Editing a minibinder against a Trichococcus RinA-family activator

The site posed the problem of covering methionine, leucine and isoleucine side chains on a helical surface while accommodating the charged residues among them. The target was a phage transcriptional activator of the RinA family from Trichococcus, possibly one domain of it, and the binder was a 65-residue minibinder with two main helices. All structures and outcomes here were predicted by a model, and none came from an experiment.

Target sequence: MKNYTRDYLKGVLREYPSLEKEIHKRRESILNPDSMRVDENTGGIRGSEVGRPTEAVAVKIMDDEGINNLLMHKNAIEITLSQFNKDVQNVVKLRYFEQLCQADVSEQLGLTVAAIRVSENAFLNRLARKLKLMG

Starting binder: HNPSGKSPAELERERKMREYKRLSREIVFREIKRAEARSPSGKLTLDQISDIVSDAAYRALAAVN

In silico complex, binder last:
């Protein structure tokens, strides 16, 4: 794996803890512009055209490239995590989501730094393949 | 003259992206119908729609290889 791809993927992993909040923020911005404010009588989308407003909202979310990119990163990370055992999952969580150094992770998990590096490399390689499918 | 210009790898990524989007859309509209049928008002909140879209994206990405 090339160094620039490796650095990119590490950045994506470091962003993971904020992805759900950021996705929520973007959805709120798209769905609640001044013209999309919640009607105090019915809440949510007006019911005058049943089904169509719901589908239109769903399409608006699905077509937003910013949301698509954030969801792709979040989902690729979660799918990749599910393909590894708990030790690798804990290494990724501490190294990237909590941003601990390898020595601290080694102490906390009782793993050697060499085992941590192997776990990180295996995870990054699998994540790269998942994200490469989507471009 | 090279009318396409796209590599085989690039074409395969585009095919997979198209499949992902098609499957995600199919799941979204199916799950919207199911949720509307279960809703007392027949309506969904914005949060319900957003959750359906997010879950469909996950399921579609997991299915595409």
């Amino acid at each position: 794996m090339k160094n620039y791809t490796r650095d990119y993927l590490k950045g994506v992993l470091r962003e993971y803890p904020s992805l759900e909040k950021e996705i929520h923020k973007r959805r709120e911005s798209i769905l609640n512009p001044d013209s999309m404010r919640v009607d105090e009588n019915t809440g949510g989308i007006r019911g005058s055209e049943v089904g169509r407003p719901t589908e239109a909202v769903a399409v608006k979310i699905m077509d937003d490239e910013g949301i698509n990119n954030l969801l792709m990163h979040k989902n690729a990370i979660e799918i990749t995590l599910s393909q590894f055992n708990k030790d690798v999952q804990n290494v990724v969580k501490l190294r990237y989501f909590e941003q601990l150094c390898q020595a601290d992770v080694s102490e906390q998990l009782g793993l050697t730094v060499a085992a941590i590096r192997v776990s990180e490399n295996a995870f990054l390689n699998r994540l790269a393949r998942k994200l490469k499918l989507m471009g | 003259h090279n009318p396409s210009g796209k590599s085989p790898a690039e074409l395969e990524r585009e095919r997979k992206m198209r499949e992902y989007k098609r499957l995600s859309r199919e799941i979204v509209f199916r799950e919207i119908k199911r949720a509307e049928a279960r809703s007392p008002s027949g309506k969904l909140t914005l949060d319900q729609i957003s959750d359906i879209v997010s879950d469909a994206a996950y399921r579609a990405l997991a299915a595409v290889n």

The first round put lysine in place of the binder's Phe29, a first-helix residue that lay against target Glu55 and Val59. Affinity was estimated to be close to that of the starting design, which was retained. The lysine only grazed Glu55, while contacts appeared from binder Arg13 to target Leu133 and from binder Ala57 to target Leu71. The ring seemed dispensable.

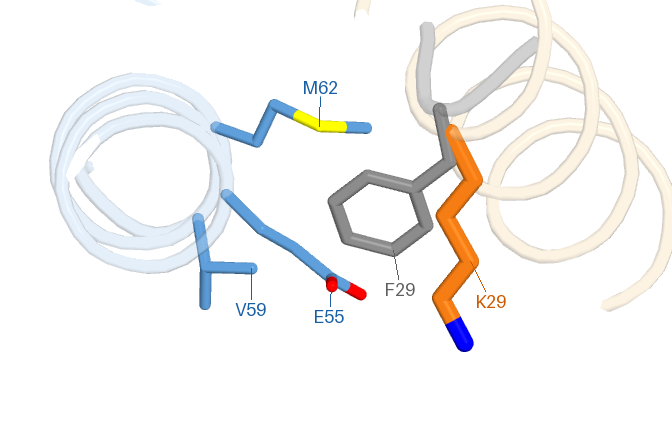
Lysine in place of Phe29 near Glu55, Val59 and Met62, with the old side chain gray, the new one orange and target residues blue. Here and below, any dashes link polar atoms that lie close in one sampled model; the description keeps to bonds found in a majority of the models.

Next came tryptophan in place of Tyr58, which rested on target Asn75 and Ile79 from the second helix. Predicted affinity decreased sharply relative to the best design so far. Tryptophan touched the same residues, so the contacts did not explain the loss.

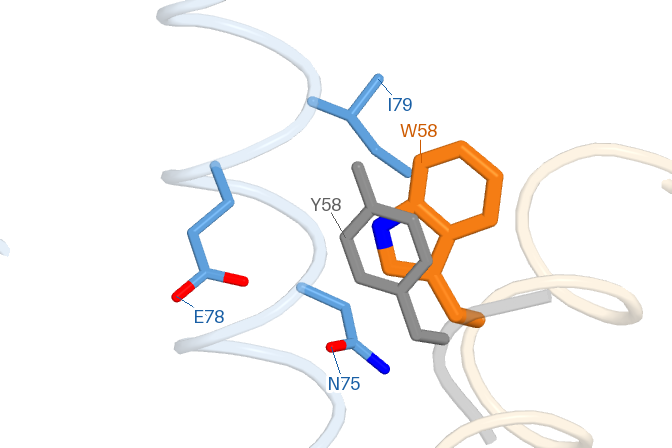
Tryptophan in place of Tyr58, with target Asn75, Glu78 and Ile79.

The third round combined leucine in place of Lys16, a first-helix residue without a steady target contact, and arginine in place of Phe29, beside target Glu55 and Val59. The predicted effect on binding was unfavorable. Leu16 found no partner, while Arg29 formed a salt bridge with Glu55 and left Val59. Binder Asn65 gained a hydrogen bond to the backbone of target Lys130. Neither edit could be blamed alone.

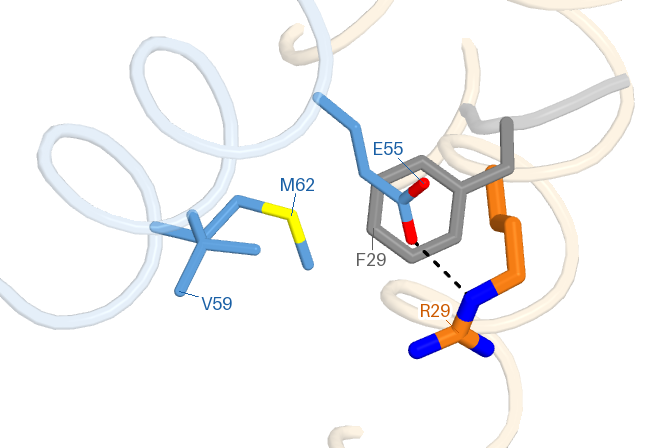
Arginine in place of Phe29, with target Glu55, Val59 and Met62.

Asparagine then went in place of Ala57, in the second helix, which lightly brushed target Leu71 and Asn75. Estimated affinity was far lower than for the best design so far. No reliable bound arrangement emerged, perhaps because the larger, polar side chain lacked room between binder and target.

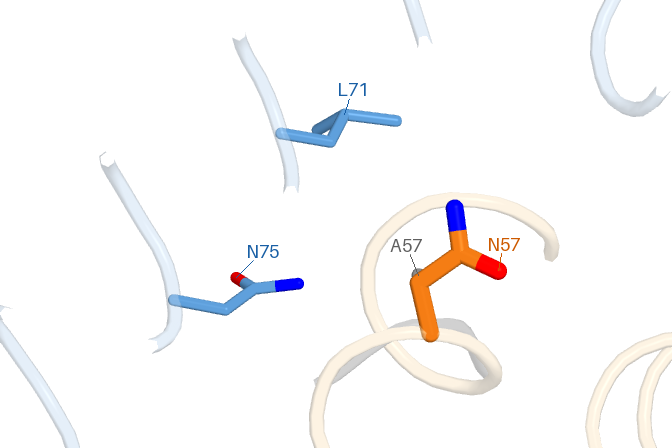
Asparagine in place of Ala57, with target Leu71 and Asn75.

Histidine was also tried in place of Ala57, at the same light contact with target Leu71 and Asn75. Modelled affinity dropped steeply. The ring reached target Met62 and Leu71, but binder Tyr20 and Leu61 lost target Met72, and binder Val53 lost target Ala58. Both replacements suggested that a small residue here let its neighbors settle against the target.

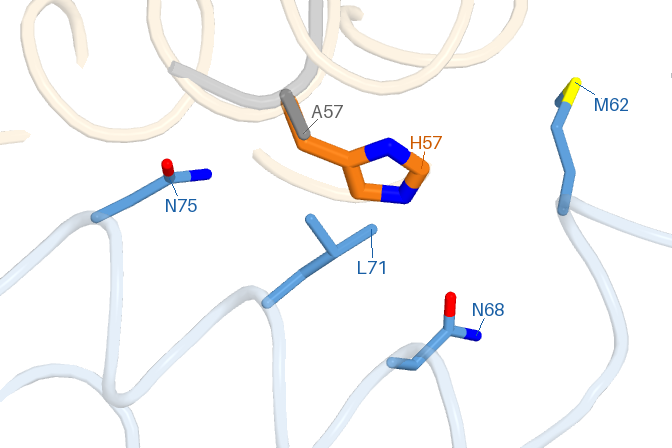
Histidine in place of Ala57, with target Met62, Asn68, Leu71 and Asn75.

The sixth round put alanine in place of Leu44, in the loop between the helices, at the edge of target Thr54. No effect on binding was predicted, and the edit was not kept. Alanine made the same marginal contact, although binder Val53 lost target Ala58. The leucine probably contributed little.

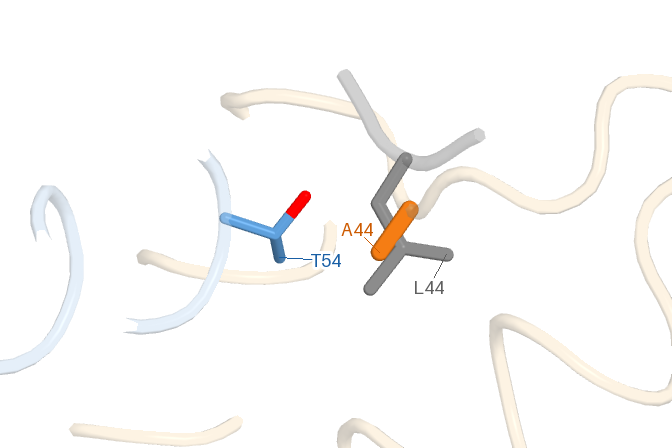
Alanine in place of Leu44, with target Thr54.

Two first-helix edits followed together: histidine in place of Tyr20, which lay on target Met72, and isoleucine in place of Arg25, which lay on target Met62. Affinity was estimated to be much lower than for the best design so far. The complex could not be modelled with confidence. Either edit might have disturbed the packing against a methionine.

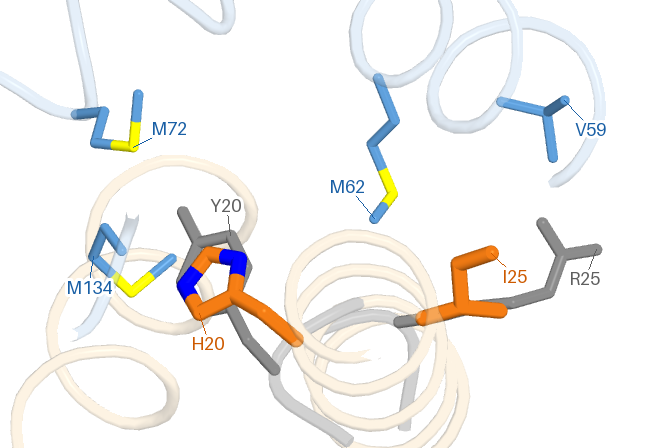
Isoleucine in place of Arg25 and histidine in place of Tyr20, with target Val59, Met62, Met72 and Met134.

The eighth round paired phenylalanine in place of Tyr20, over target Met72, with isoleucine in place of Ser54, a second-helix residue hydrogen-bonded to target Arg27. Predicted affinity decreased greatly, and again the binder had no dependable placement. Both edits removed a hydroxyl and isoleucine added branched bulk, but their effects could not be separated.

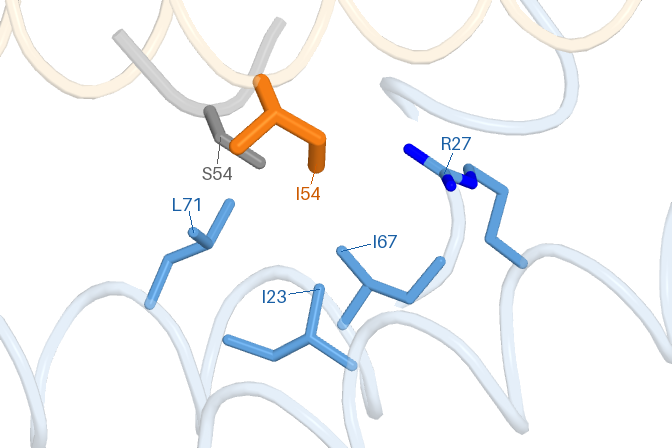
Isoleucine in place of Ser54, with target Ile23, Arg27, Ile67 and Leu71.

Valine in place of Tyr20, the partner of target Met72, was then combined with phenylalanine in place of the terminal Asn65, which hydrogen-bonded to target Lys130. The computed effect on binding was unfavorable. Valine made no steady contact. Phe65 settled on target Leu133 and Met134, and binder Arg13 also reached Leu133, but binder Leu61 lost target Ala76 and Ile79. The peripheral gains apparently did not repay these losses.

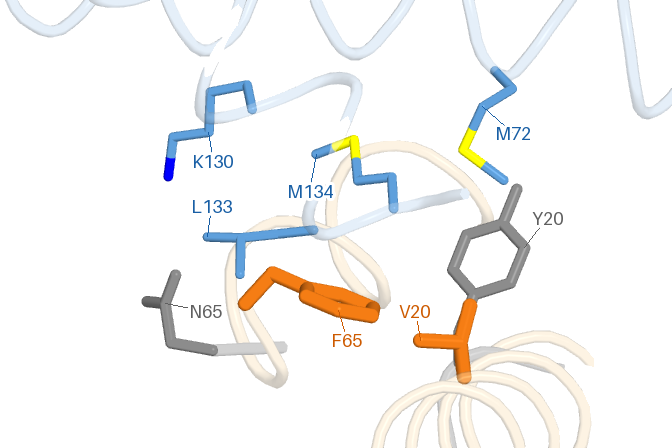
Phenylalanine in place of Asn65 and valine in place of Tyr20, with target Met72, Lys130, Leu133 and Met134.

The tenth round put aspartate in place of Leu46, which touched target Leu31 from the start of the second helix. Estimated affinity was higher, and this variant became the best design so far. Asp46 kept the Leu31 contact and formed a salt bridge with target Arg52, while binder Ser54 lost its hydrogen bond to target Arg27. The charge pairing may have helped, and aspartate also tends to stabilize a helix's amino end.

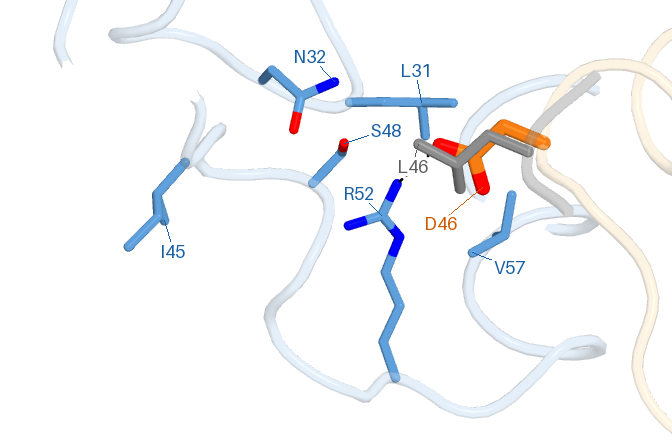
Aspartate in place of Leu46, with target Leu31, Asn32, Ile45, Ser48, Arg52 and Val57.

On that background, asparagine went in place of Leu61, which sat late in the second helix among target Met72, Asn75, Ala76, Ile79 and Lys130. Predicted affinity fell far below that of the best design so far. No convincing complex was obtained, probably because a polar amide could not replace leucine in this largely nonpolar hollow.

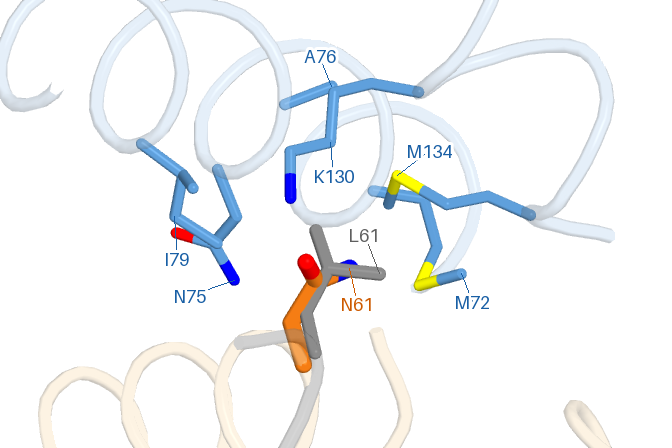
Asparagine in place of Leu61, with target Met72, Asn75, Ala76, Ile79, Lys130 and Met134.

The twelfth round put alanine in place of Lys16, which in the current design lay against target Lys132. The predicted effect on binding was favorable, and Ala16 was carried forward with Asp46. Alanine still touched Lys132, and binder Val64 gained a backbone hydrogen bond to target Lys130. Relief of repulsion between the lysines was a plausible reason. Leucine had also removed that charge, but its effect was confounded with Arg29.

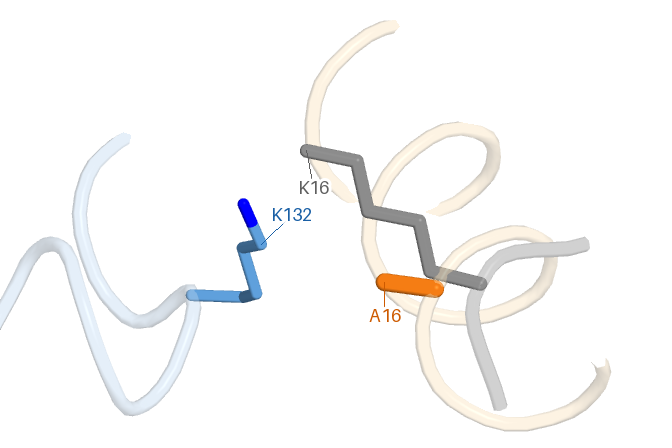
Alanine in place of Lys16, with target Lys132.

Tryptophan was next tried in place of Tyr20, over target Met72. Affinity was estimated to be close to that of the best design so far, so tyrosine stayed. Tryptophan kept Met72 and reached target Asn68. Hydrogen bonds appeared from binder Arg13 to the backbone of target Leu131 and from binder Asn65 to target Lys130. There seemed to be room for the larger ring, but no net benefit.

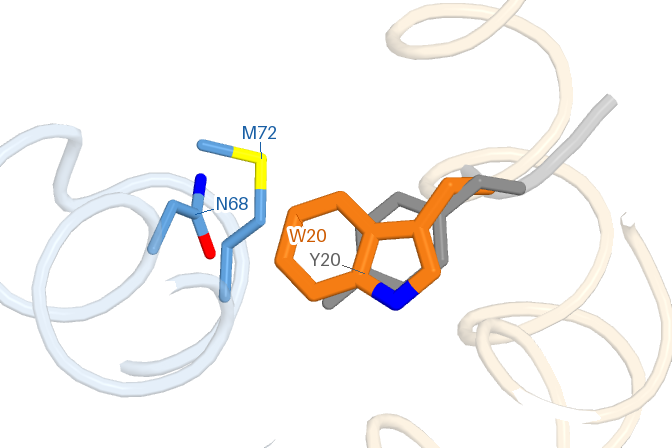
Tryptophan in place of Tyr20, with target Asn68 and Met72.

The fourteenth round put histidine in place of Ile49, a second-helix residue seated on target Thr54, Val57 and Ala58. Modelled affinity decreased markedly, and the binder's position became uncertain. A flat, polar ring probably fitted this compact patch less well than a branched hydrocarbon.

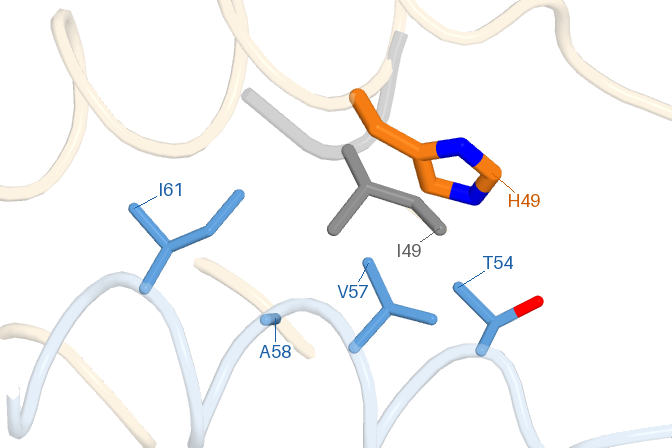
Histidine in place of Ile49, with target Thr54, Val57, Ala58 and Ile61.

Serine then went in place of Tyr58, on target Asn75 and Ile79. The predicted effect on binding was strongly unfavorable. Serine scarcely reached either residue, and binder Val64 lost its backbone hydrogen bond to target Lys130. Together with the tryptophan result, this suggested a position sensitive to both size and shape.

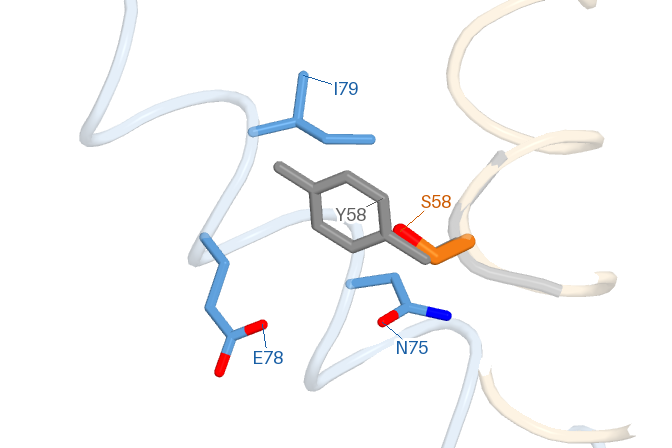
Serine in place of Tyr58, with target Asn75, Glu78 and Ile79.

The sixteenth round put phenylalanine in place of Arg25, which lay along target Met62. Estimated affinity was far lower than for the best design so far. Phenylalanine still touched Met62, but binder Tyr20 lost target Met72. Arginine's flexibility or its charge, near target Asp63, may have mattered, which would also fit the earlier variant carrying isoleucine here.

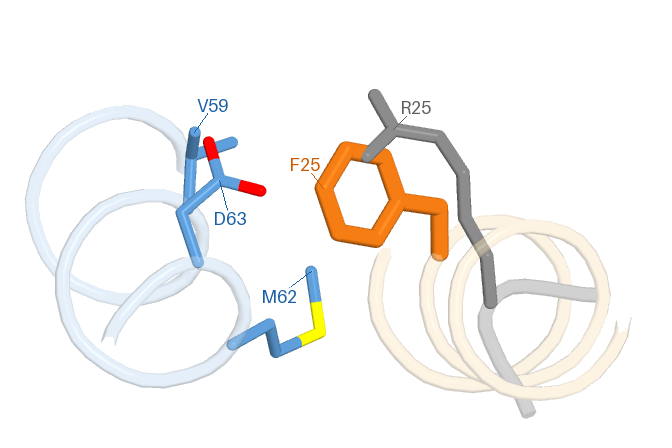
Phenylalanine in place of Arg25, with target Val59, Met62 and Asp63.

The seventeenth round combined glutamate in place of Ser24, a first-helix residue with no steady target contact, and phenylalanine in place of Ser50, which touched target Arg27 from the second helix. Predicted affinity increased, and both edits were kept. Glu24 lay against target Met62, and Phe50 spread across target Ile23, Arg27, Ile61 and Ile67. Binder Lys21 traded a salt bridge with target Glu65 for a hydrogen bond to the Met62 backbone. Covering the isoleucines was a plausible gain, although neither edit was tested alone.

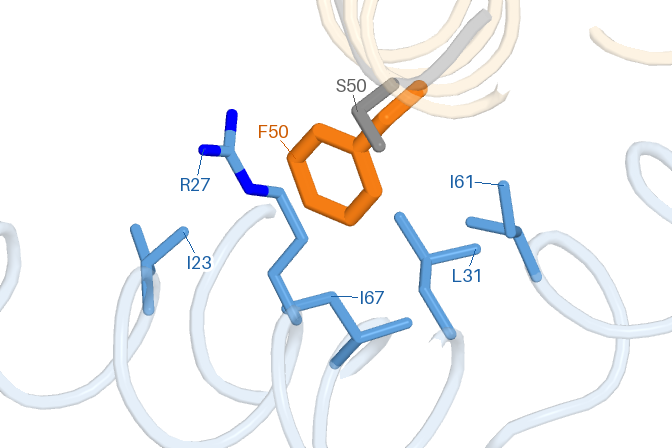
Phenylalanine in place of Ser50, with target Ile23, Arg27, Leu31, Ile61 and Ile67.

That variant, carrying Ala16, Glu24, Asp46 and Phe50, was the best overall. It had a confidently modelled interface and was predicted to bind far better than the starting design.

Final binder: HNPSGKSPAELERERAMREYKRLEREIVFREIKRAEARSPSGKLTDDQIFDIVSDAAYRALAAVN

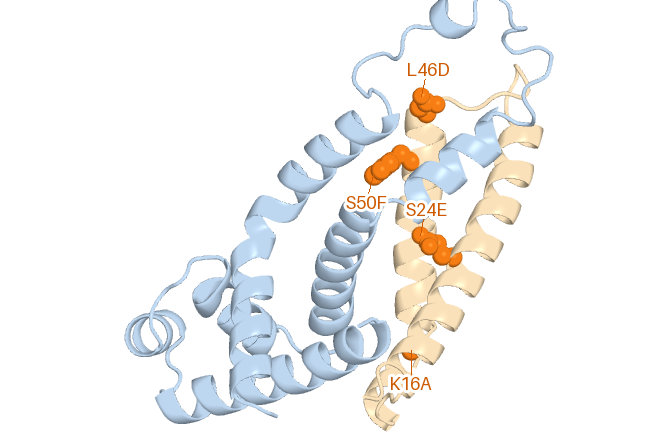
The final complex, with the target pale blue, the binder pale orange and side chains that differ from the start as orange spheres.

The predictions favored a second helix with Ile49 on target Thr54, Val57 and Ala58, Val53 on target Ala58, Ile61 and Met62, Tyr58 on target Asn75 and Ile79, and Leu61 in the hollow beside target Lys130. They also favored Phe50 over the target's isoleucines, at least together with Glu24. On the first helix, tyrosine or tryptophan at position 20 covered target Met72, arginine was preferred at 25, and alanine at 16 suited target Lys132. Acidic residues suited the start of the second helix: Asp46 paired with target Arg52 when introduced, although the salt bridge in the final model joined binder Asp47 to target Arg27. Binder positions 29 and 44 tolerated lysine and alanine, respectively. The predictions argued against polar replacements at binder positions 49 and 61, larger polar residues at 57, serine or tryptophan at 58, and phenylalanine at 25.